Designing a nanobody against a nematode phosphatase

A phenylalanine on a loop, flanked by helices, marks this site on a serine/threonine-protein phosphatase from Tylenchoidea. All structures and binding changes here come from computer prediction rather than laboratory measurement.

The target, possibly one domain of the protein: MAQPKMTLAEVDGLIERILLTNSQRFTQLVTASDIKALCNSAIEVLRVQPSLVEIDPPVVVCGDIHGQFSDLMRIFSRVGFPPLKNFLFLGDYVDRGRQSIETAVLLLAYKTRYPANFFLLRGNHECSNINRVYGFLEEIRRRFPHDTQSLWIAFNKAFAWLPFTALVGGRVLCK

The starting nanobody: QVQLQESGGGLVQPGGSLRLSCAASGTGKFSHALGWYRQAPGKERELVASIVGGDFIFYAESVEGRFTISRDNVKNTLYLQMNSLKPEDTAMYYCRDLVRNSWGQGTQVTVSS

Predicted complex (target, then binder):
């Protein structure tokens, strides 16, 4: 069976729903099937891109988010939403914070939608060994109890395709 | 297309209040992400306050506790209530639709004794 994927219009709709929601309503507006389809679409985008990402400035470089979705919204409010700016995120999107699911889904959706303007590196928390124990799996279990394993597997399959390094402007190496 | 029009600026004494409005007109409505910016003479334009989606409201440190951003989706209007105004709040104030990257023309706020 072919893996379900999202069209660009479906990704746009997902982004809109994520940006209108709060944590109490997220599971009412975004289904486990939506998330799995997004992860499959993100993998297709990531698998055709090189393992060393080369990015031309200007680019906004962002560090750890760790499930702090409100911090992600603050960043976009201050600097602009994709695709108005090019972004490079350095990893560590999940674990510790309370909204790792929203964070991961929005970042993967933006990567899928704007693959030339939006870049995600793999941090140590984008690894199943780590995010099994530092909060991400427990968040998925709590919020999607009927789809816990399938979602956790889907996220970590997408994370496995994230590149480890980027070269900005031909001179600055980001890890 | 969304067109943005600010209003409510003016001259006010220190400690006074003003309420800015930004109306969206034309064929479009506001997006889920809106902001107020200001630019004092010779300075860069800076974010004053933003409202994203349902409940994500952010303020610049310099205005927190004094300014309140709000929106009315029925009237398609964005507001900035400015209390306890100081001379350093003097600037041209702009509304912005953060998703569409649309700006209003600005409204002047001048705080002087």
């Amino acid at each position: 069976m072919a893996q379900p994927k999202m069209t660009l219009a479906e990704v746009d709709g997902l982004i809109e729903r994520i940006l209108l929601t709060n944590s109490q309503r997220f599971t009412q507006l975004v289904t486990a099937s939506d998330i799995k389809a997004l992860c499959n679409s993100a993998i297709e985008v990531l698998r055709v891109q090189p393992s060393l990402v080369e990015i031309d400035p200007p680019v906004v470089v962002c560090g750890d988010i760790h499930g702090q979705f409100s911090d992600l919204m603050r960043i976009f409010s201050r600097v602009g939403f994709p695709p108005l700016k090019n972004f490079l995120f350095l990893g560590d999107y999940v674990d510790r914070g309370r909204q790792s699911i929203e964070t991961a889904v929005l970042l993967l959706a933006y990567k899928t939608r704007y693959p030339a303007n939006f870049f995600l590196l793999r941090g140590n928390h984008e690894c199943s060994n780590i995010n099994r124990v530092y909060g991400f799996l427990e968040e998925i279990r709590r919020r999607f109890p009927h789809d816990t394993q399938s979602l956790w597997i889907a996220f970590n399959k997408a994370f496995a395709w994230l590149p480890f390094t980027a070269l900005v402007g031909g001179r600055v190496l980001c890890k | 297309q969304v067109q943005l029009q600010e209003s409510g600026g003016g001259l006010v004494q220190p400690g006074g209040s003003l309420r800015l409005s930004c109306a969206a007109s034309g064929t479009g409505k506001f997006s889920h992400a809106l902001g107020w910016y200001r630019q004092a003479p010779g300075k860069e334009r800076e974010l004053v306050a933003s409202i994203v989606g349902g409940d994500f409201i952010f303020y610049a440190e310099s205005v927190e506790g004094r300014f309140t951003i709000s929106r009315d989706n029925v009237k398609n209007t964005l507001y900035l209530q400015m209390n306890s105004l100081k001379p350093e709040d003097t600037a041209m104030y702009y509304c912005r639709d953060l998703v569409r990257n649309s700006w209003g023309q600005g409204t002047q706020v001048t705080v002087s004794s």

Numbering is sequential along each chain, not by an antibody scheme. Mutations are always in the nanobody and are made on the current lead, the best design so far, which is initially the starting sequence.

What happens when CDR2 receives G54->N, F56->W and F58->W? The mutant comes out behind in the prediction, with no reliable binding pose. In the lead, G54 grazes the target's L20, F56 rests on its F69, S70 and M73, and F58 on its M73 and R74. Tryptophan may be too bulky for this helix face.

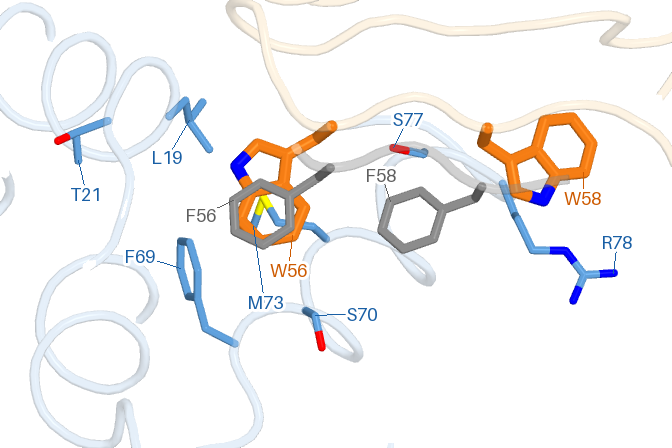
F56->W and F58->W near target F69, S70, M73 and S77, with old side chains gray, new ones orange and target residues blue. Each close-up shows one of several predicted models, with close polar atoms joined by dashes; some don't hold up in repeat predictions, and the text doesn't count them.

How does F56->P in CDR2 fare with L98->V and N101->T in CDR3? The set is predicted to diminish binding greatly, and no convincing pose emerges. Proline removes the ring that covers the target's F69, S70 and M73. Valine shortens a leucine lying against target S77 and F81, while threonine replaces the asparagine touching target L84.

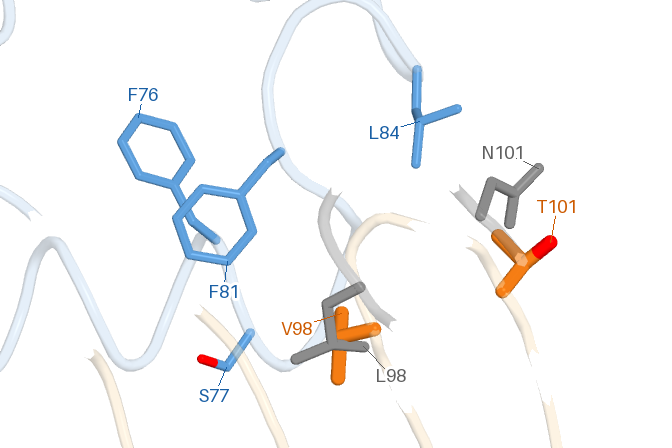
L98->V and N101->T beside target S77, F81 and L84.

What does G53->R do alone in CDR2? It is predicted to be very harmful. The glycine only brushes the target's L19 and L20, and with arginine the complex cannot be placed confidently. A long, charged side chain probably fits poorly beside these leucines, or the loop may need glycine's flexibility.

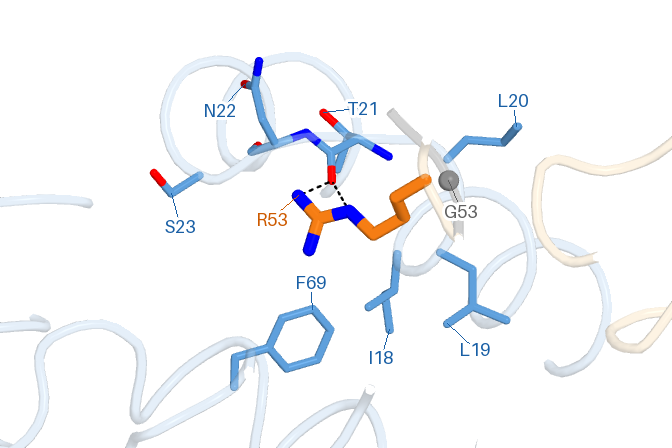
G53->R near target L19, L20 and T21.

What about G53->I, F56->P and L98->I? This mutant falls far behind in the prediction, without a dependable pose. Isoleucine is hydrophobic enough for the target's L19 and L20, but it branches close to the backbone, which could also disturb position 98 against target F81. The F56 ring is gone too, so the cause is unresolved.

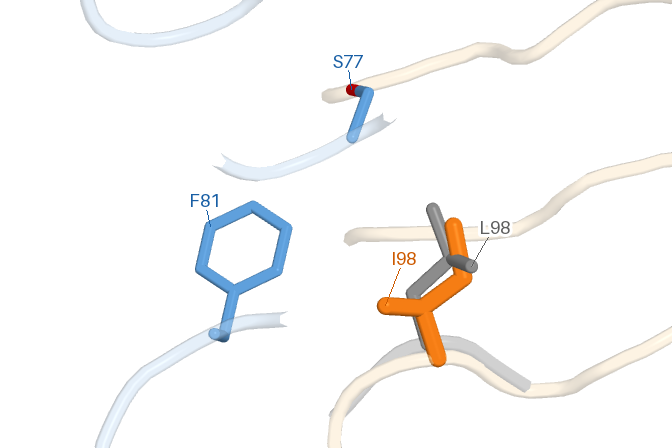
L98->I beside target S77 and F81, with the mutant laid onto the earlier design's pose.

How do V52->N, G53->V and F58->A affect CDR2? They are predicted to diminish binding sharply, leaving the pose uncertain. Asparagine puts a polar group where valine meets the target's F81, and alanine removes the ring on target M73 and R74. Either could cost hydrophobic contact, while the new valine may crowd position 53.

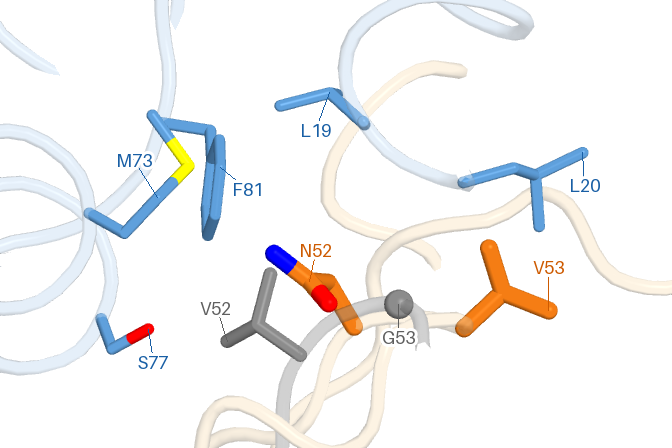
V52->N and G53->V near target L19, L20, M73 and F81.

What follows from D55->R in CDR2 and N101->D in CDR3? The pair is predicted to boost binding and becomes the current lead. Whereas D55 hardly reaches the target's N22, arginine lies against it and hydrogen-bonds to the backbone of target T21. D101 retains the contact with target L84. Arginine's reach is a plausible explanation, though neither mutation is tested alone.

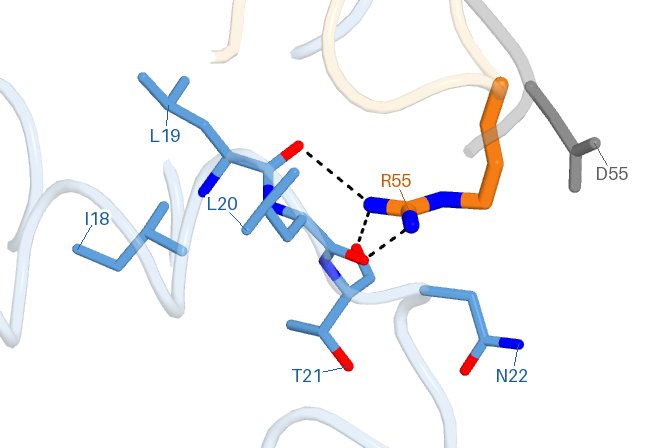
D55->R beside target T21 and N22.

What if G53->T and F58->W in CDR2 join V99->M in CDR3? The prediction puts this mutant far behind and yields no trustworthy pose. In the lead, F58 covers the target's M73, R74 and S77, and V99 touches its F81. All three side chains grow, so crowding is possible.

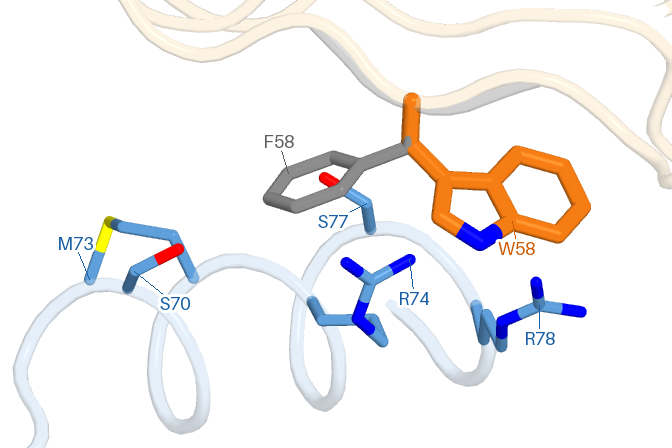
F58->W near target M73, R74 and S77, with the mutant laid onto the earlier design's pose.

What does H32->Y do in CDR1? It is predicted to be helpful, and the mutant takes over as the current lead. Histidine contacts the target's L19 and L20. Tyrosine keeps those, extends to I15, E16 and F81, and hydrogen-bonds to Y110. The nanobody's V52 also gains contact with target L19. The larger ring seems to fill a mostly hydrophobic patch while delivering its hydroxyl to a polar partner.

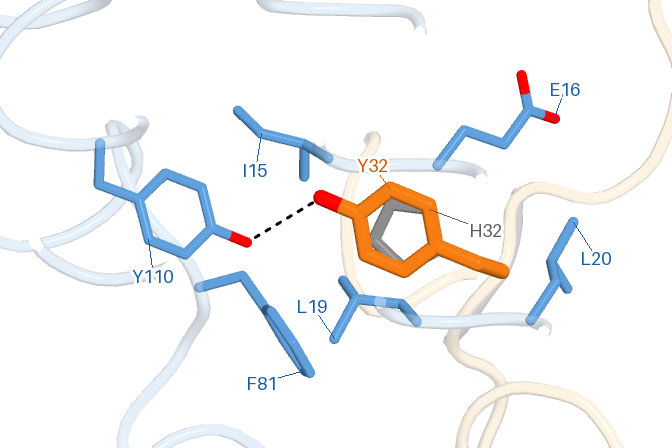
H32->Y among target I15, E16, L19, L20, F81 and Y110.

How do F30->L and A33->G in CDR1 fare with G54->S in CDR2? The mutant comes out ahead in the prediction, and all three are carried forward. Positions 30 and 54 have no lasting target contact before or after, and position 33 mostly withdraws from target F81. The gains lie elsewhere: V52 meets target M73, while L98 settles against target S77 and forms a backbone-to-backbone hydrogen bond with F81. The loops may seat better, but no single mutation can be credited.

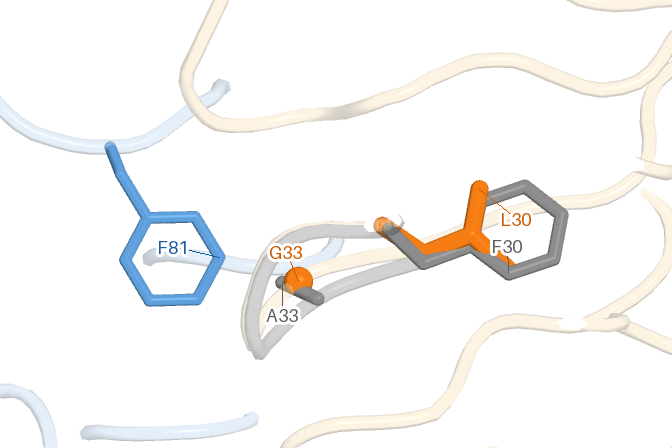
A33->G and F30->L, shown with target F81.

What comes of S31->T and Y32->N in CDR1 with S54->N in CDR2? They are predicted to be strongly harmful, and no firm pose is found. Neither serine has a steady target contact, so the likeliest cause is losing the tyrosine that spans the target's L19, L20 and F81 and bonds to its Y110.

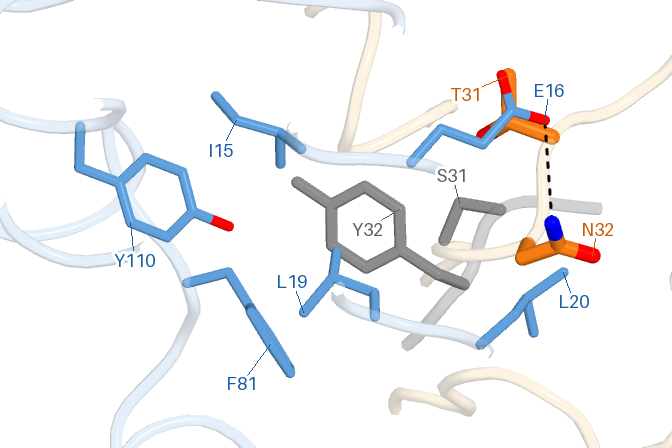
Y32->N and S31->T near target L19, L20, F81 and Y110.

And G33->R in CDR1 with S50->N and G53->R in CDR2? Predicted binding drops steeply, with no reliable pose. Arginines replace glycines that skim the target's F81, L19 and L20, and asparagine replaces the serine bonded to target S77. G53->R is already very harmful alone in the prediction, so the other two are hard to judge.

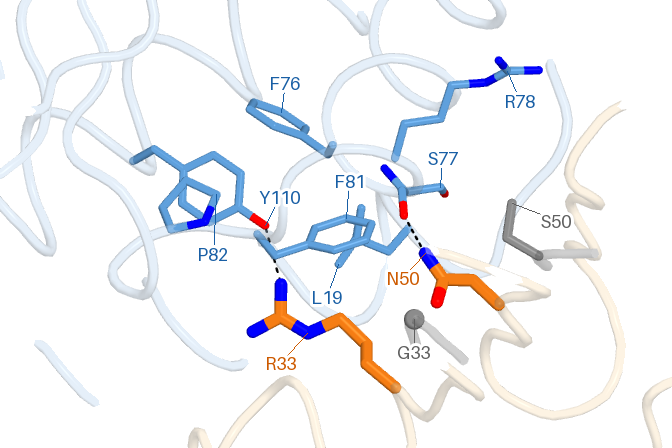
G33->R and S50->N near target L19, S77 and F81.

How does a mutant with Y32->Q, G53->P and D101->V, one in each CDR, compare? It comes out far behind in the prediction and has no convincing pose. Glutamine lacks the ring that lies on the target's L19, L20 and F81, proline restricts the CDR2 backbone, and valine changes the partner of target L84. Their effects cannot be separated.

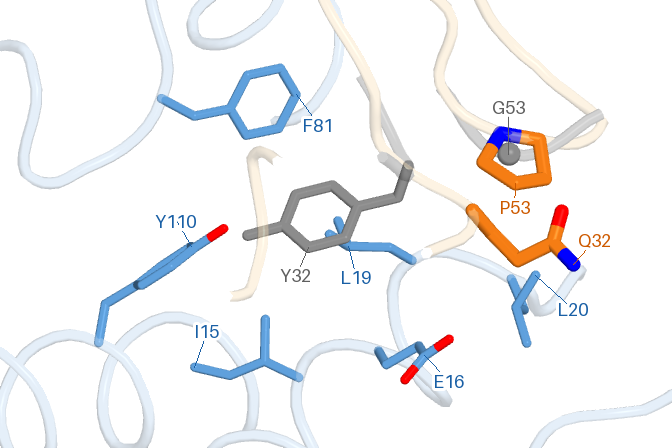
Y32->Q and G53->P near target L19, L20, F81 and Y110.

What do S50->Y and G53->T in CDR2 do with V99->W in CDR3? Together they are predicted to diminish binding greatly, and the pose shifts. Y50 trades serine's hydrogen bond to target S77 for bonds to the F76 and S77 backbone, and touches G80, F81 and L84. T53 presses on target L19 and L20. W99 extends beyond target F81 to P82 and P83, and its backbone bonds to R113. However, Y32 loses target F81 and Y110, and V52 loses L19. The new contacts apparently do not repay those losses.

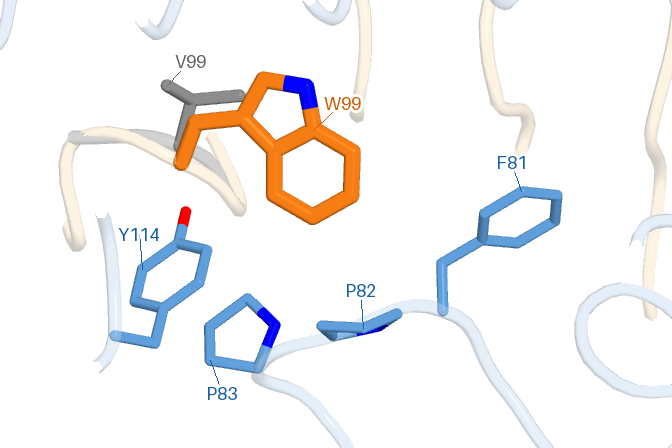
V99->W beside target F81, P82, P83 and Y114, with the old nanobody laid onto the new pose.

What about F56->N in CDR2 with L98->E in CDR3? The pair is predicted to be highly harmful, and the pose becomes uncertain. Asparagine replaces the ring on the target's F69, S70 and M73, and glutamate brings charge to where leucine meets its F81. Both probably suit these largely nonpolar surfaces poorly.

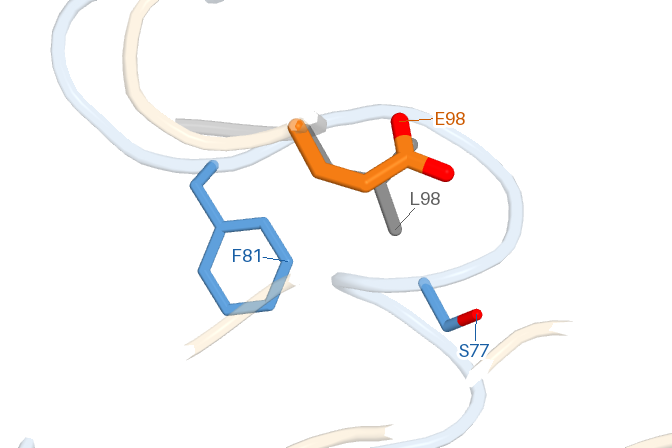
L98->E beside target S77 and F81.

How do Y32->F in CDR1 and S54->R in CDR2 fare? The prediction places them far behind the lead. Phenylalanine keeps the target's L19, L20 and F81 but loses I15, E16 and the hydrogen bond to Y110. R54 reaches target N22, where serine had no stable contact. This suggests that the tyrosine hydroxyl matters, although the arginine may contribute to the drop.

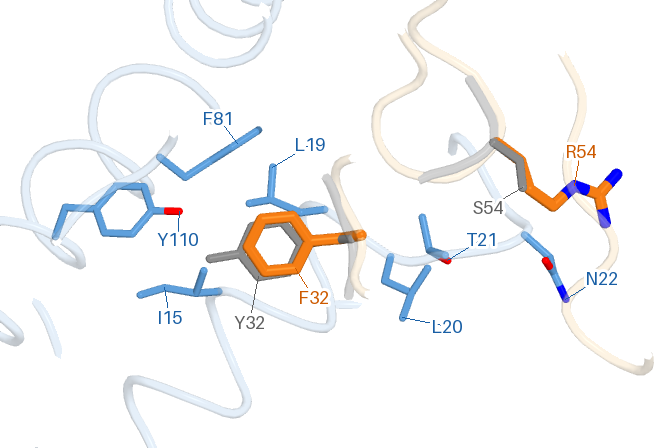
Y32->F and S54->R near target L19, L20, N22, F81 and Y110.

What results from F58->D in CDR2 with L98->H and R100->M in CDR3? Binding is predicted to diminish substantially. D58 forms salt bridges with the target's R74 and R78 but gives up the ring's packing on M73, R74 and S77. H98 still touches target F81, without the backbone bond or the S77 contact. Position 100 loses its faint touch on target L84, and S50 loses its bond to S77. Exposed salt bridges seem a poor exchange for all this.

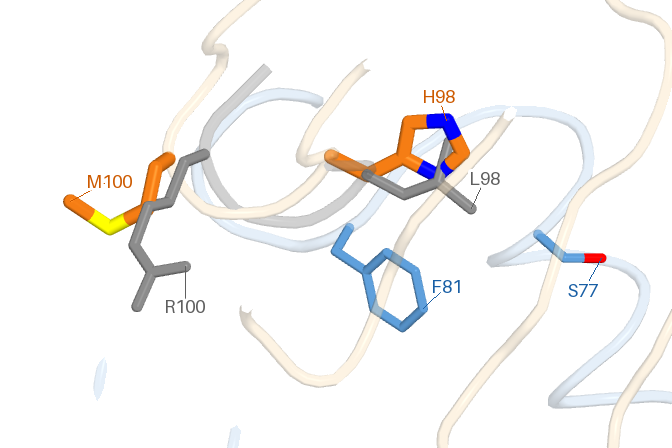
L98->H and R100->M, shown with target S77 and F81.

The best design overall carries F30->L, H32->Y, A33->G, G54->S, D55->R and N101->D. It comes out far ahead of the start in the prediction, with a confidently modelled interface.

Its sequence: QVQLQESGGGLVQPGGSLRLSCAASGTGKLSYGLGWYRQAPGKERELVASIVGSRFIFYAESVEGRFTISRDNVKNTLYLQMNSLKPEDTAMYYCRDLVRDSWGQGTQVTVSS

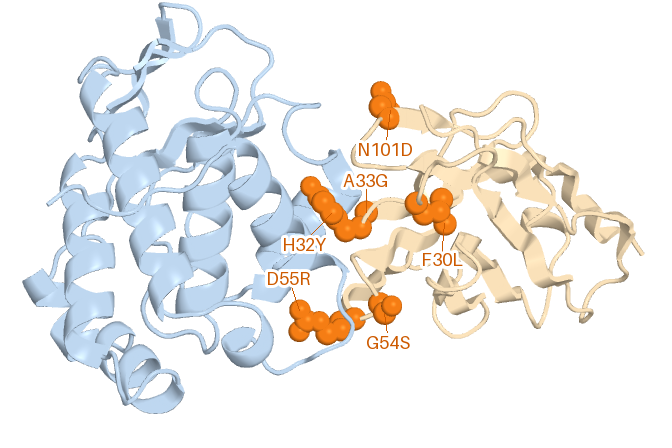
The final complex, with the target pale blue, the nanobody pale orange and side chains that differ from the start as orange spheres.

For this target, the predictions favor surrounding its F81 with the nanobody's Y32 and the aliphatic V52, L98 and V99. Tyrosine at 32 has the clearest support, combining a ring for the target's L19 and L20 with a hydroxyl for its Y110. They also favor phenylalanines at 56 and 58 over the helix bearing target M73, and a small serine at 50 bonded to target S77. At the edges, R55 against target N22 and D101 against target L84 are favored as a pair.

The predictions argue against replacing G53, losing the tyrosine at 32, changing the rings at 56 and 58, or putting polar groups at 52 and 98. Only the glycine warning rests on an isolated mutation, and the others are inferred from combinations. Extra bulk or salt bridges are not favored when they cost the existing packing and hydrogen bonds.